Tuning a nanobody against a thioesterase domain-containing protein

The starting nanobody sits against the edge of a β-sheet in its target, a thioesterase domain-containing protein from Pseudomonadota.

Target: MSERFFEAIAAGKLPPPECAKTLGLEIIAYDLDAHTVELGFDGKPEFANPIGIVQGGFLSAMLDDCMGLASATMMNVGEFAPTLALNVQFHRPAKIGKLKGFGRVTMRGKEIFHLAGELFQDDKLVATANATSLFRKIAL

Starting design: EVQLVESGGGLVQTGDSLRLSCAASGSSIIILSMAWFRQAPGKQRELVARVKWDGSTEYADFAKVRFTISRDTAKQTVYLQMSSLRPEDTAVYYCAVRLSRKTYWGQGTQVTVSS

Predicted complex (target, then binder):
Amino acid sequence: MSERFFEAIAAGKLPPPECAKTLGLEIIAYDLDAHTVELGFDGKPEFANPIGIVQGGFLSAMLDDCMGLASATMMNVGEFAPTLALNVQFHRPAKIGKLKGFGRVTMRGKEIFHLAGELFQDDKLVATANATSLFRKIAL
Amino acid sequence: EVQLVESGGGLVQTGDSLRLSCAASGSSIIILSMAWFRQAPGKQRELVARVKWDGSTEYADFAKVRFTISRDTAKQTVYLQMSSLRPEDTAVYYCAVRLSRKTYWGQGTQVTVSS
Repeated sequence: MSERFFEAIAAGKLPPPECAKTLGLEIIAYDLDAHTVELGFDGKPEFANPIGIVQGGFLSAMLDDCMGLASATMMNVGEFAPTLALNVQFHRPAKIGKLKGFGRVTMRGKEIFHLAGELFQDDKLVATANATSLFRKIAL
Repeated sequence: EVQLVESGGGLVQTGDSLRLSCAASGSSIIILSMAWFRQAPGKQRELVARVKWDGSTEYADFAKVRFTISRDTAKQTVYLQMSSLRPEDTAVYYCAVRLSRKTYWGQGTQVTVSS
């Protein structure tokens, strides 16, 4: 039987990817009905500019994870959805420290996911994003 | 809306064991990261143990040897196995999760360890 992606995660069957270690990813919770995820991230010192502000590219990678894992609420192991477009707006500077991210599927067409993401620090909105991704199956 | 319900507390003697349970309900949200806290009379609430999504755990120094946190995701339940209990472990034990900038707490379960 095909195993749901988040069932395999919850059972400890999927190792964390290397990019998850880099971003300090923590999966706090998910909702298979609403197709949402809540994640934690580390704004590490090596992500910051000389004045201690986390570079926007790292925040964008965190948001891409939020939206990618949101799409995974609709997928089985062996399915994936590479990002086609990622649009990020930065609202506040992020300091070195923990961040909280949210991802949501806003619409799914035949093979295209439409996704939204939000990133917070200290309960203040830091960045928002929209993305599209293409649903694919691994052919094996 | 998430509800957390603790159970398993009670009055025990020094050296006894107890297993606390915390069940999450009232929502379609599946929680992977949960913690136990405790509050003794006149003291601040303190972390006892945390379990994270990848199965890794974090323990307060007093809990490292004697307590074990575990999770059953299918039941949305987290457990705290407490061994070799001492009078200083007497406290109300709470489970907690932080979602959407709010900390959800259970009602607490009393653990009392007599000499």

Numbering runs sequentially along each chain. The binder's CDR1 pairs backbone to backbone with target Ile28 and Tyr30. In CDR2, binder Trp53 rests on target Ile9, Pro16, Glu26 and Ile27, while CDR3 reaches target Glu38, Lys100, Phe120 and Asp123.

All structures and binding effects here are computed, and none has been tested experimentally. Each variant is compared with the baseline, the best design so far.

1. Binder Ser28 hydrogen-bonds to target Asp31 and touches Asp33, and binder Arg101 lies against target Phe120 and Asp123. How does predicted affinity change with p.Ser28Pro and p.Arg101Tyr? It falls sharply, and no reliable binding arrangement emerges. Losing a hydroxyl and a positive charge beside acidic residues may be responsible.

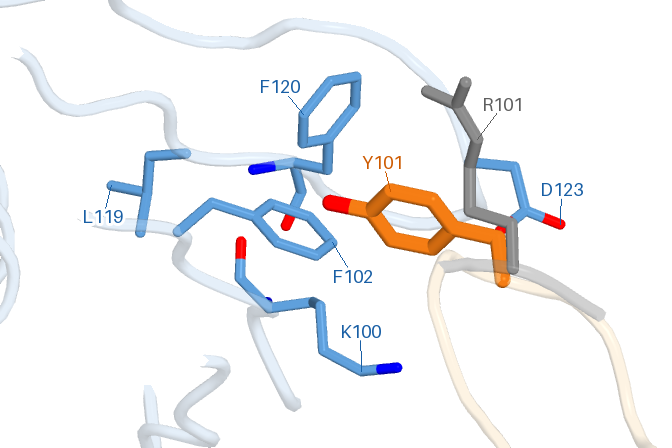
The p.Arg101Tyr variant is laid onto the baseline pose near target Phe120 and Asp123, with the old side chain gray, the new one orange and target residues blue. Throughout, dashed lines are the polar contacts of just the one model drawn; a bond that most other predictions lack is treated as absent in the text.

2. Binder Ser33 hydrogen-bonds to target Glu26 and the Ile28 backbone, Trp53 covers the patch around target Ile9, and the binder's Ser100 backbone bonds to target Glu38. Do p.Ser33Lys, p.Trp53Ile and p.Ser100Ile make the binder stickier? No, it is predicted to be less sticky. Lys33 forms a salt bridge with target Glu26, and Ile100 nestles against target Phe102 and Phe120. However, the backbone pairing at binder position 33 goes, and Ile53 reaches only target Ile27. These losses probably outweigh the gains.

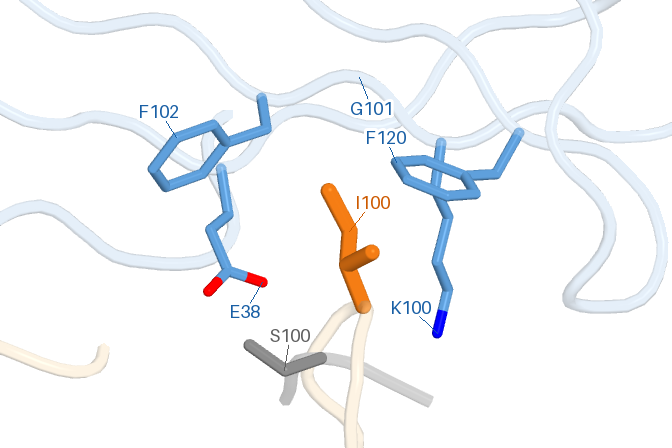
The p.Ser100Ile mutation is shown with target Glu38, Lys100, Phe102 and Phe120.

3. Binder Ser28 bonds to target Asp31, binder Ile30 pairs with target Tyr30, and binder Lys52 leans on target Glu26. Will the target be bound less tightly after p.Ser28Val, p.Ile30Leu and p.Lys52Leu? Yes, far less tightly, according to the prediction. The complex cannot be placed with confidence. Two polar side chains beside acids become greasy, which could be costly, but no single mutation can be blamed.

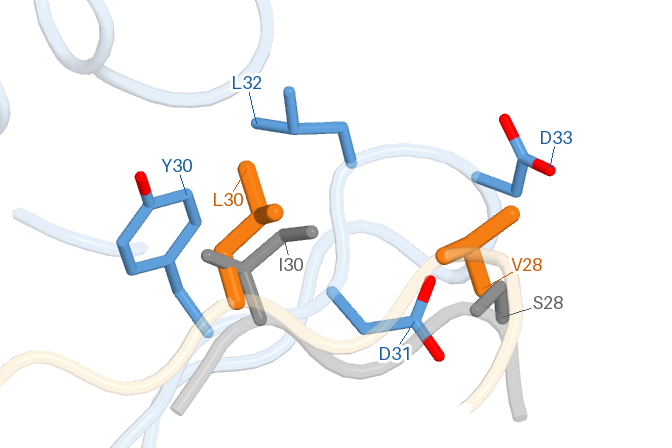
The p.Ile30Leu and p.Ser28Val mutations appear beside target Tyr30, Asp31 and Asp33.

4. Binder Ser28 meets target Asp31 and Asp33, while binder Leu99, in CDR3, only grazes target Ile28, Ala29 and Glu38. What do p.Ser28Asn and p.Leu99Asn do to binding? They severely impair predicted binding. Asn28 bonds to target Asp33 instead of Asp31, and Asn99 just brushes target Glu38. Such modest shifts do not readily explain so large a drop.

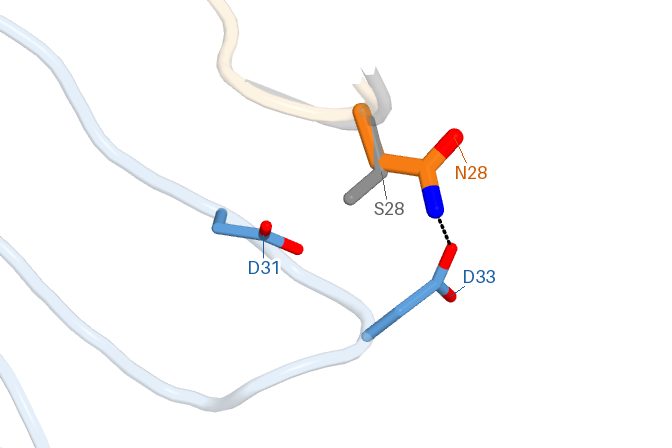
The p.Ser28Asn mutation is drawn with target Asp31 and Asp33.

5. Binder Ser28 still bonds to target Asp31, and Arg101 still touches target Phe120 and Asp123. Which way does binding move when p.Ser28Asn is paired with p.Arg101Tyr? Steeply downward in the model, with no dependable docking. Each mutation has already appeared in a poor variant, so either could contribute. Tyrosine offers a ring to target Phe120 but no charge for the nearby acid.

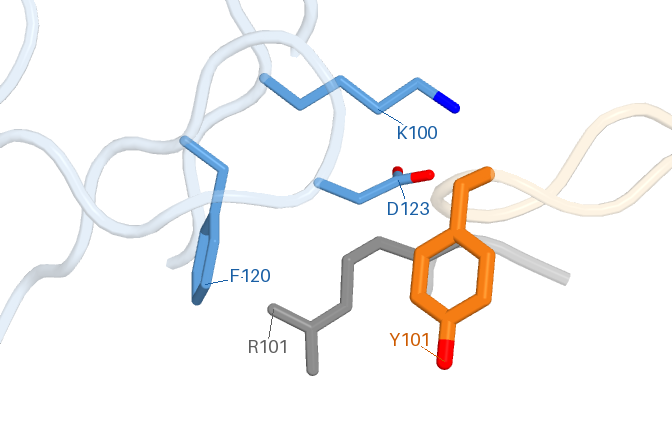
The p.Arg101Tyr mutation is shown near target Lys100, Phe120 and Asp123.

6. Binder Ile30 lies on target Tyr30, binder Ile31 skims target Ile28 and Ala29, and binder Lys52 contacts target Glu26. What's the verdict on p.Ile30Phe, p.Ile31Met and p.Lys52His? Very unfavourable, with much weaker predicted binding. The model settles on no convincing complex. Longer or bulkier CDR1 side chains might disturb the strand pairing, though the histidine could also matter.

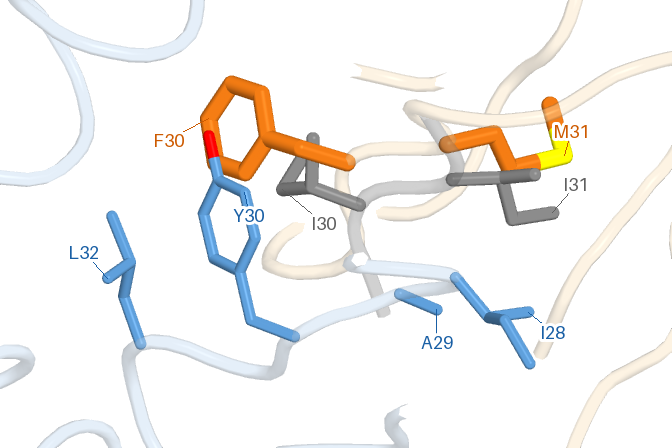
The p.Ile30Phe and p.Ile31Met mutations appear with target Ile28, Ala29 and Tyr30.

7. Binder Ile29 touches target Asp31. Binder Leu32 fits against target Ala10, Ile27 and Tyr30, and both it and Ser33 bond to the target's Ile28 backbone. What happens to predicted affinity with p.Ile29Tyr, p.Leu32Ile and p.Ser33Phe? It plunges, and the binder's position becomes uncertain. Two new rings and a shifted branch plausibly crowd a stretch where the backbones must approach closely.

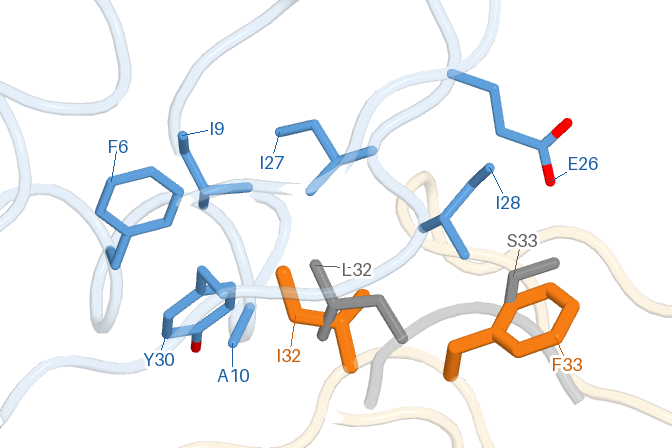
The p.Leu32Ile and p.Ser33Phe mutations are drawn among target Ala10, Glu26, Ile27, Ile28 and Tyr30.

8. Binder Ser28 and Ser33 hydrogen-bond to target Asp31 and Glu26 respectively, and Leu99 lightly touches the sheet. Do p.Ser28Tyr, p.Ser33Gly and p.Leu99Val give a stickier binder? No, a far less sticky one is predicted, without a trustworthy fit. Tyrosine may hold its hydroxyl too far out, and glycine may loosen the paired strand. The starting design remains the baseline.

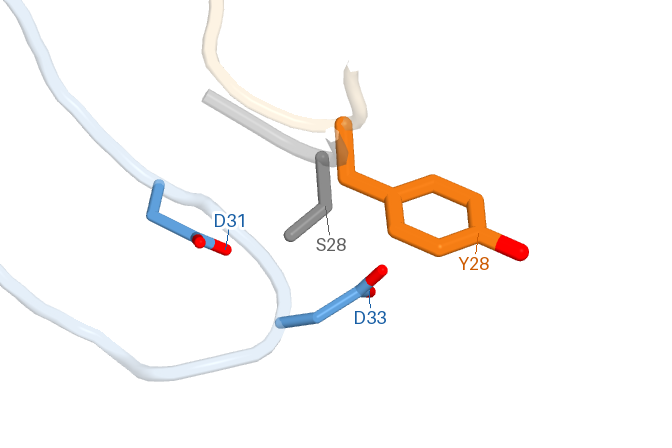
The p.Ser28Tyr mutation is shown beside target Asp31 and Asp33.

9. Binder Ile30 pairs with target Tyr30, Ser33 bonds to target Glu26 and Ile28, and Lys52 rests on target Glu26. Is the target held less tightly after p.Ile30Leu, p.Ser33Thr and p.Lys52Thr? No, more tightly in the prediction, and all three enter the baseline. The backbone pairing survives, Thr33 bonds to the target's Ile27 backbone instead of Glu26, and Thr52 hardly reaches the target. Elsewhere, binder Ser100 adds a bond to target Glu38, and Arg101 forms a salt bridge with target Glu118, while Arg98 loses its bridge to target Asp123. The gain may partly reflect this reseating of CDR3.

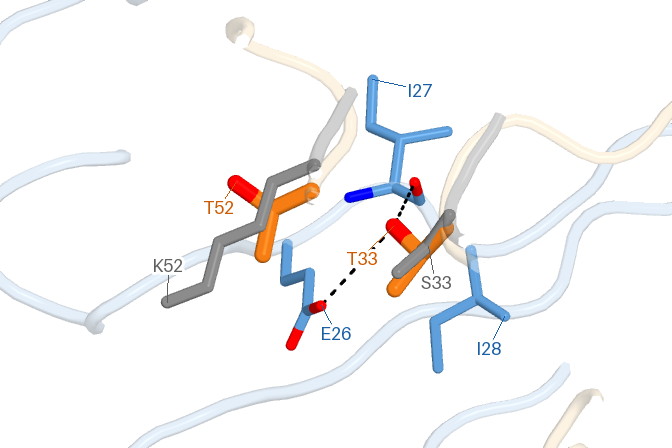
The p.Ser33Thr and p.Lys52Thr mutations appear with target Glu26, Ile27 and Ile28.

10. Binder Leu30 pairs with target Tyr30, binder Arg98 presses against the similarly charged target Lys100, and binder Lys102 has no steady partner. What do p.Leu30Val, p.Arg98Asp and p.Lys102Arg do to binding? They enhance predicted binding, making this the baseline. Val30 keeps the pairing, Arg102 only skims the target, and Asp98 forms a salt bridge with target Lys100. Turning repulsion into attraction is the likeliest explanation, although it is not tested alone.

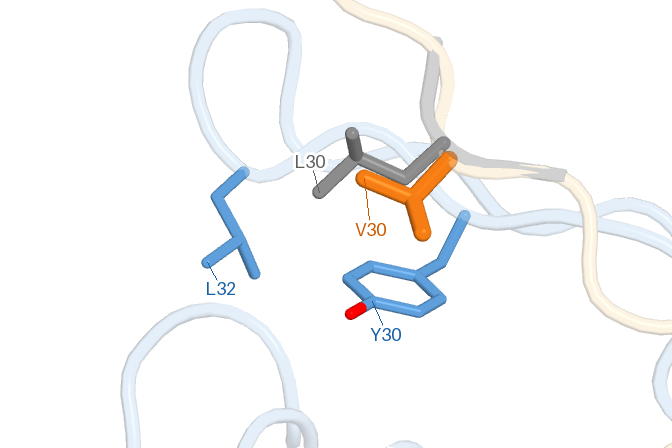
The p.Leu30Val mutation is drawn with target Tyr30 and Leu32.

11. Binder Ile31 grazes target Ile28 and Ala29, Asp98 bridges to target Lys100, and Arg101 bridges to target Glu118 while lying on Phe120. In which direction do p.Ile31Thr, p.Asp98Gly and p.Arg101Pro move binding? Downward: modelled binding deteriorates greatly. Thr31 makes the same faint contacts, but both salt bridges vanish, along with a bond from binder Ser100 to target Glu38. CDR3 probably needs these charged anchors.

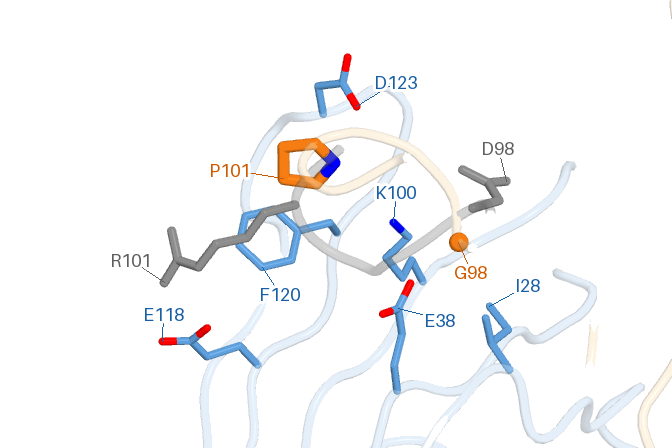
The p.Arg101Pro and p.Asp98Gly mutations are shown near target Lys100, Glu118 and Phe120.

12. Again binder Ile31 makes only glancing contact, and Asp98 pairs with target Lys100. What's the verdict on p.Ile31Phe with p.Asp98Ser? Strongly unfavourable for predicted binding, with no credible complex. Serine, like glycine, cannot supply the negative charge, and the larger ring may also unsettle CDR1.

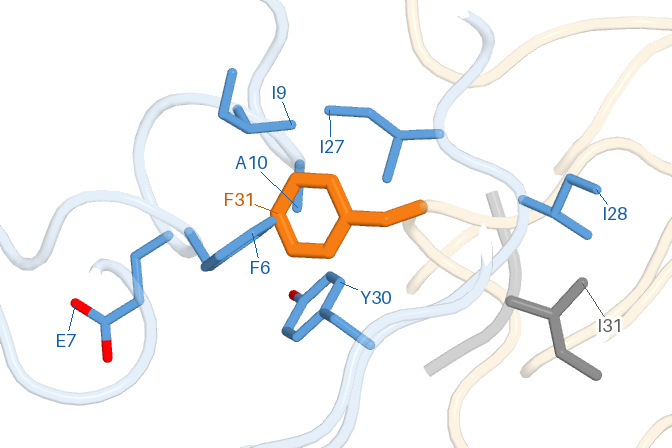
The p.Ile31Phe variant is laid onto the baseline pose near target Ile9, Ala10, Ile27, Ile28 and Tyr30.

13. In the baseline, binder Ile29 rests on target Ala29, and Arg101 engages target Glu118 and Phe120. How does predicted affinity respond to p.Ile29Leu and p.Arg101Glu? It falls a long way, and the docking is unresolved. Glutamate would face another negative charge at target Glu118. Together with the tyrosine and proline variants, this suggests that arginine's positive charge matters.

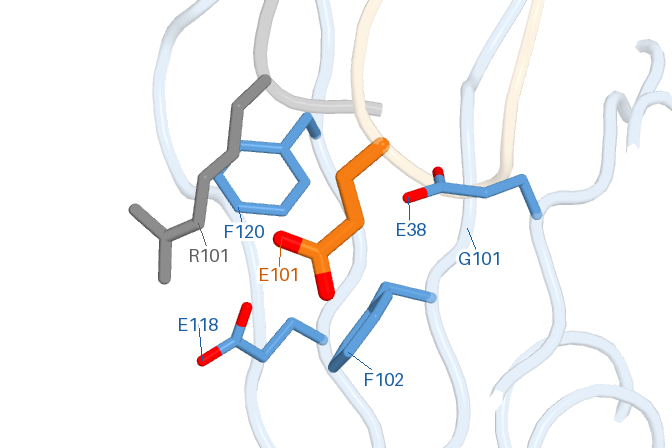
The p.Arg101Glu variant is laid onto the baseline pose beside target Glu38, Glu118 and Phe120.

14. Binder Ser28 bonds to target Asp31, Arg50 bridges to target Glu26, and Leu99 touches target Glu38 while its backbone bonds to target Lys100. Do p.Ser28Thr, p.Arg50Gln and p.Leu99Val make the binder stickier? No, it is computed to be less sticky. Thr28 preserves serine's contacts, but Gln50 loses hold of the target and Val99 only brushes it. The missing salt bridge and looser CDR3 contacts are the likelier causes.

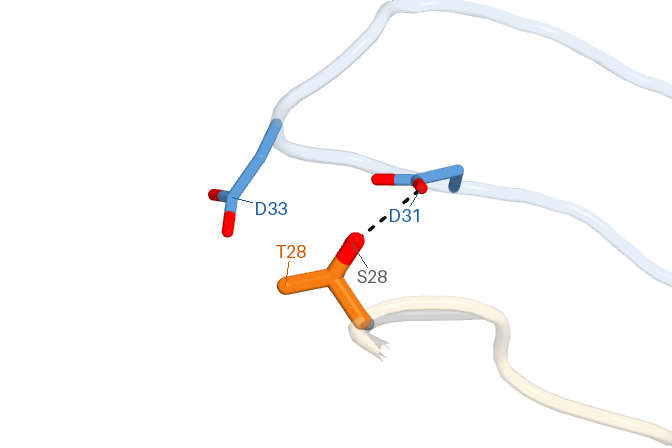
The p.Ser28Thr mutation appears with target Asp31 and Asp33.

15. Binder Thr33 bonds to the backbone of target Ile27 and Ile28, and binder Thr103 scarcely reaches target Lys100. Will the target be bound less tightly after p.Thr33Ser and p.Thr103His? No, tighter binding is predicted, and both are kept. Ser33 retains those bonds and regains the one to target Glu26, while His103 bonds to target Asp123. Binder Trp53 also recovers a bond to the target's Leu25 backbone. Either mutation could supply the gain.

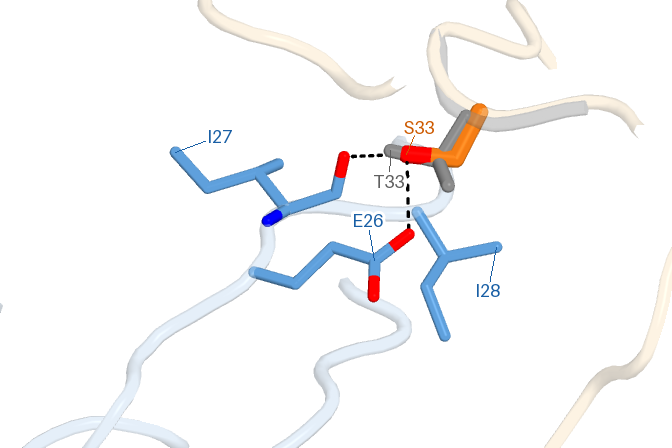
The p.Thr33Ser mutation is drawn with target Glu26, Ile27 and Ile28.

This last variant is the best overall, with a confidently modelled interface and far better predicted binding than the start. It carries p.Ile30Val, p.Lys52Thr, p.Arg98Asp, p.Lys102Arg and p.Thr103His.

Final design: EVQLVESGGGLVQTGDSLRLSCAASGSSIVILSMAWFRQAPGKQRELVARVTWDGSTEYADFAKVRFTISRDTAKQTVYLQMSSLRPEDTAVYYCAVDLSRRHYWGQGTQVTVSS

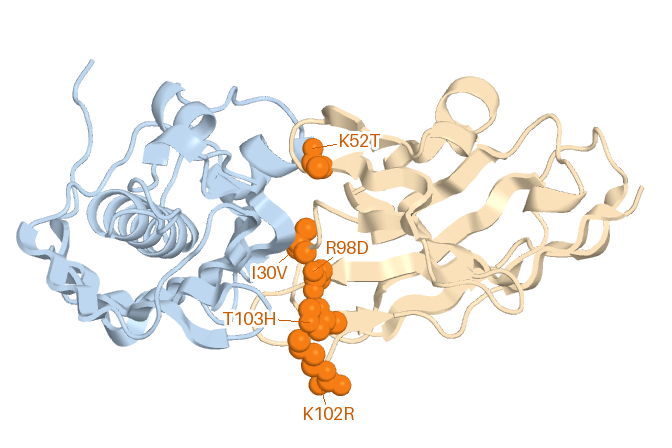
The final complex shows the target in pale blue, the binder in pale orange and side chains that differ from the start as orange spheres.

What, then, does this target want? The predictions favor a CDR1 that pairs with the target's exposed strand, with an aliphatic side chain at binder position 30, leucine at 32 and a small hydroxyl-bearing residue at 33. They also favor keeping binder Ser28 beside target Asp31 and binder Trp53 over the largely hydrophobic patch around target Ile9 and Ile27.

Around that core, they favor complementary charges: binder Arg50 for target Glu26, binder Asp98 for target Lys100, and binder Arg101 for target Glu118 and the neighbouring Phe120. Binder Ser100 and His103 add hydrogen bonds to target Glu38 and Asp123. The models argue against new aromatic bulk in CDR1, shrinking Trp53, and removing or reversing those charges. Because mutations always come in groups here, each preference remains an inference.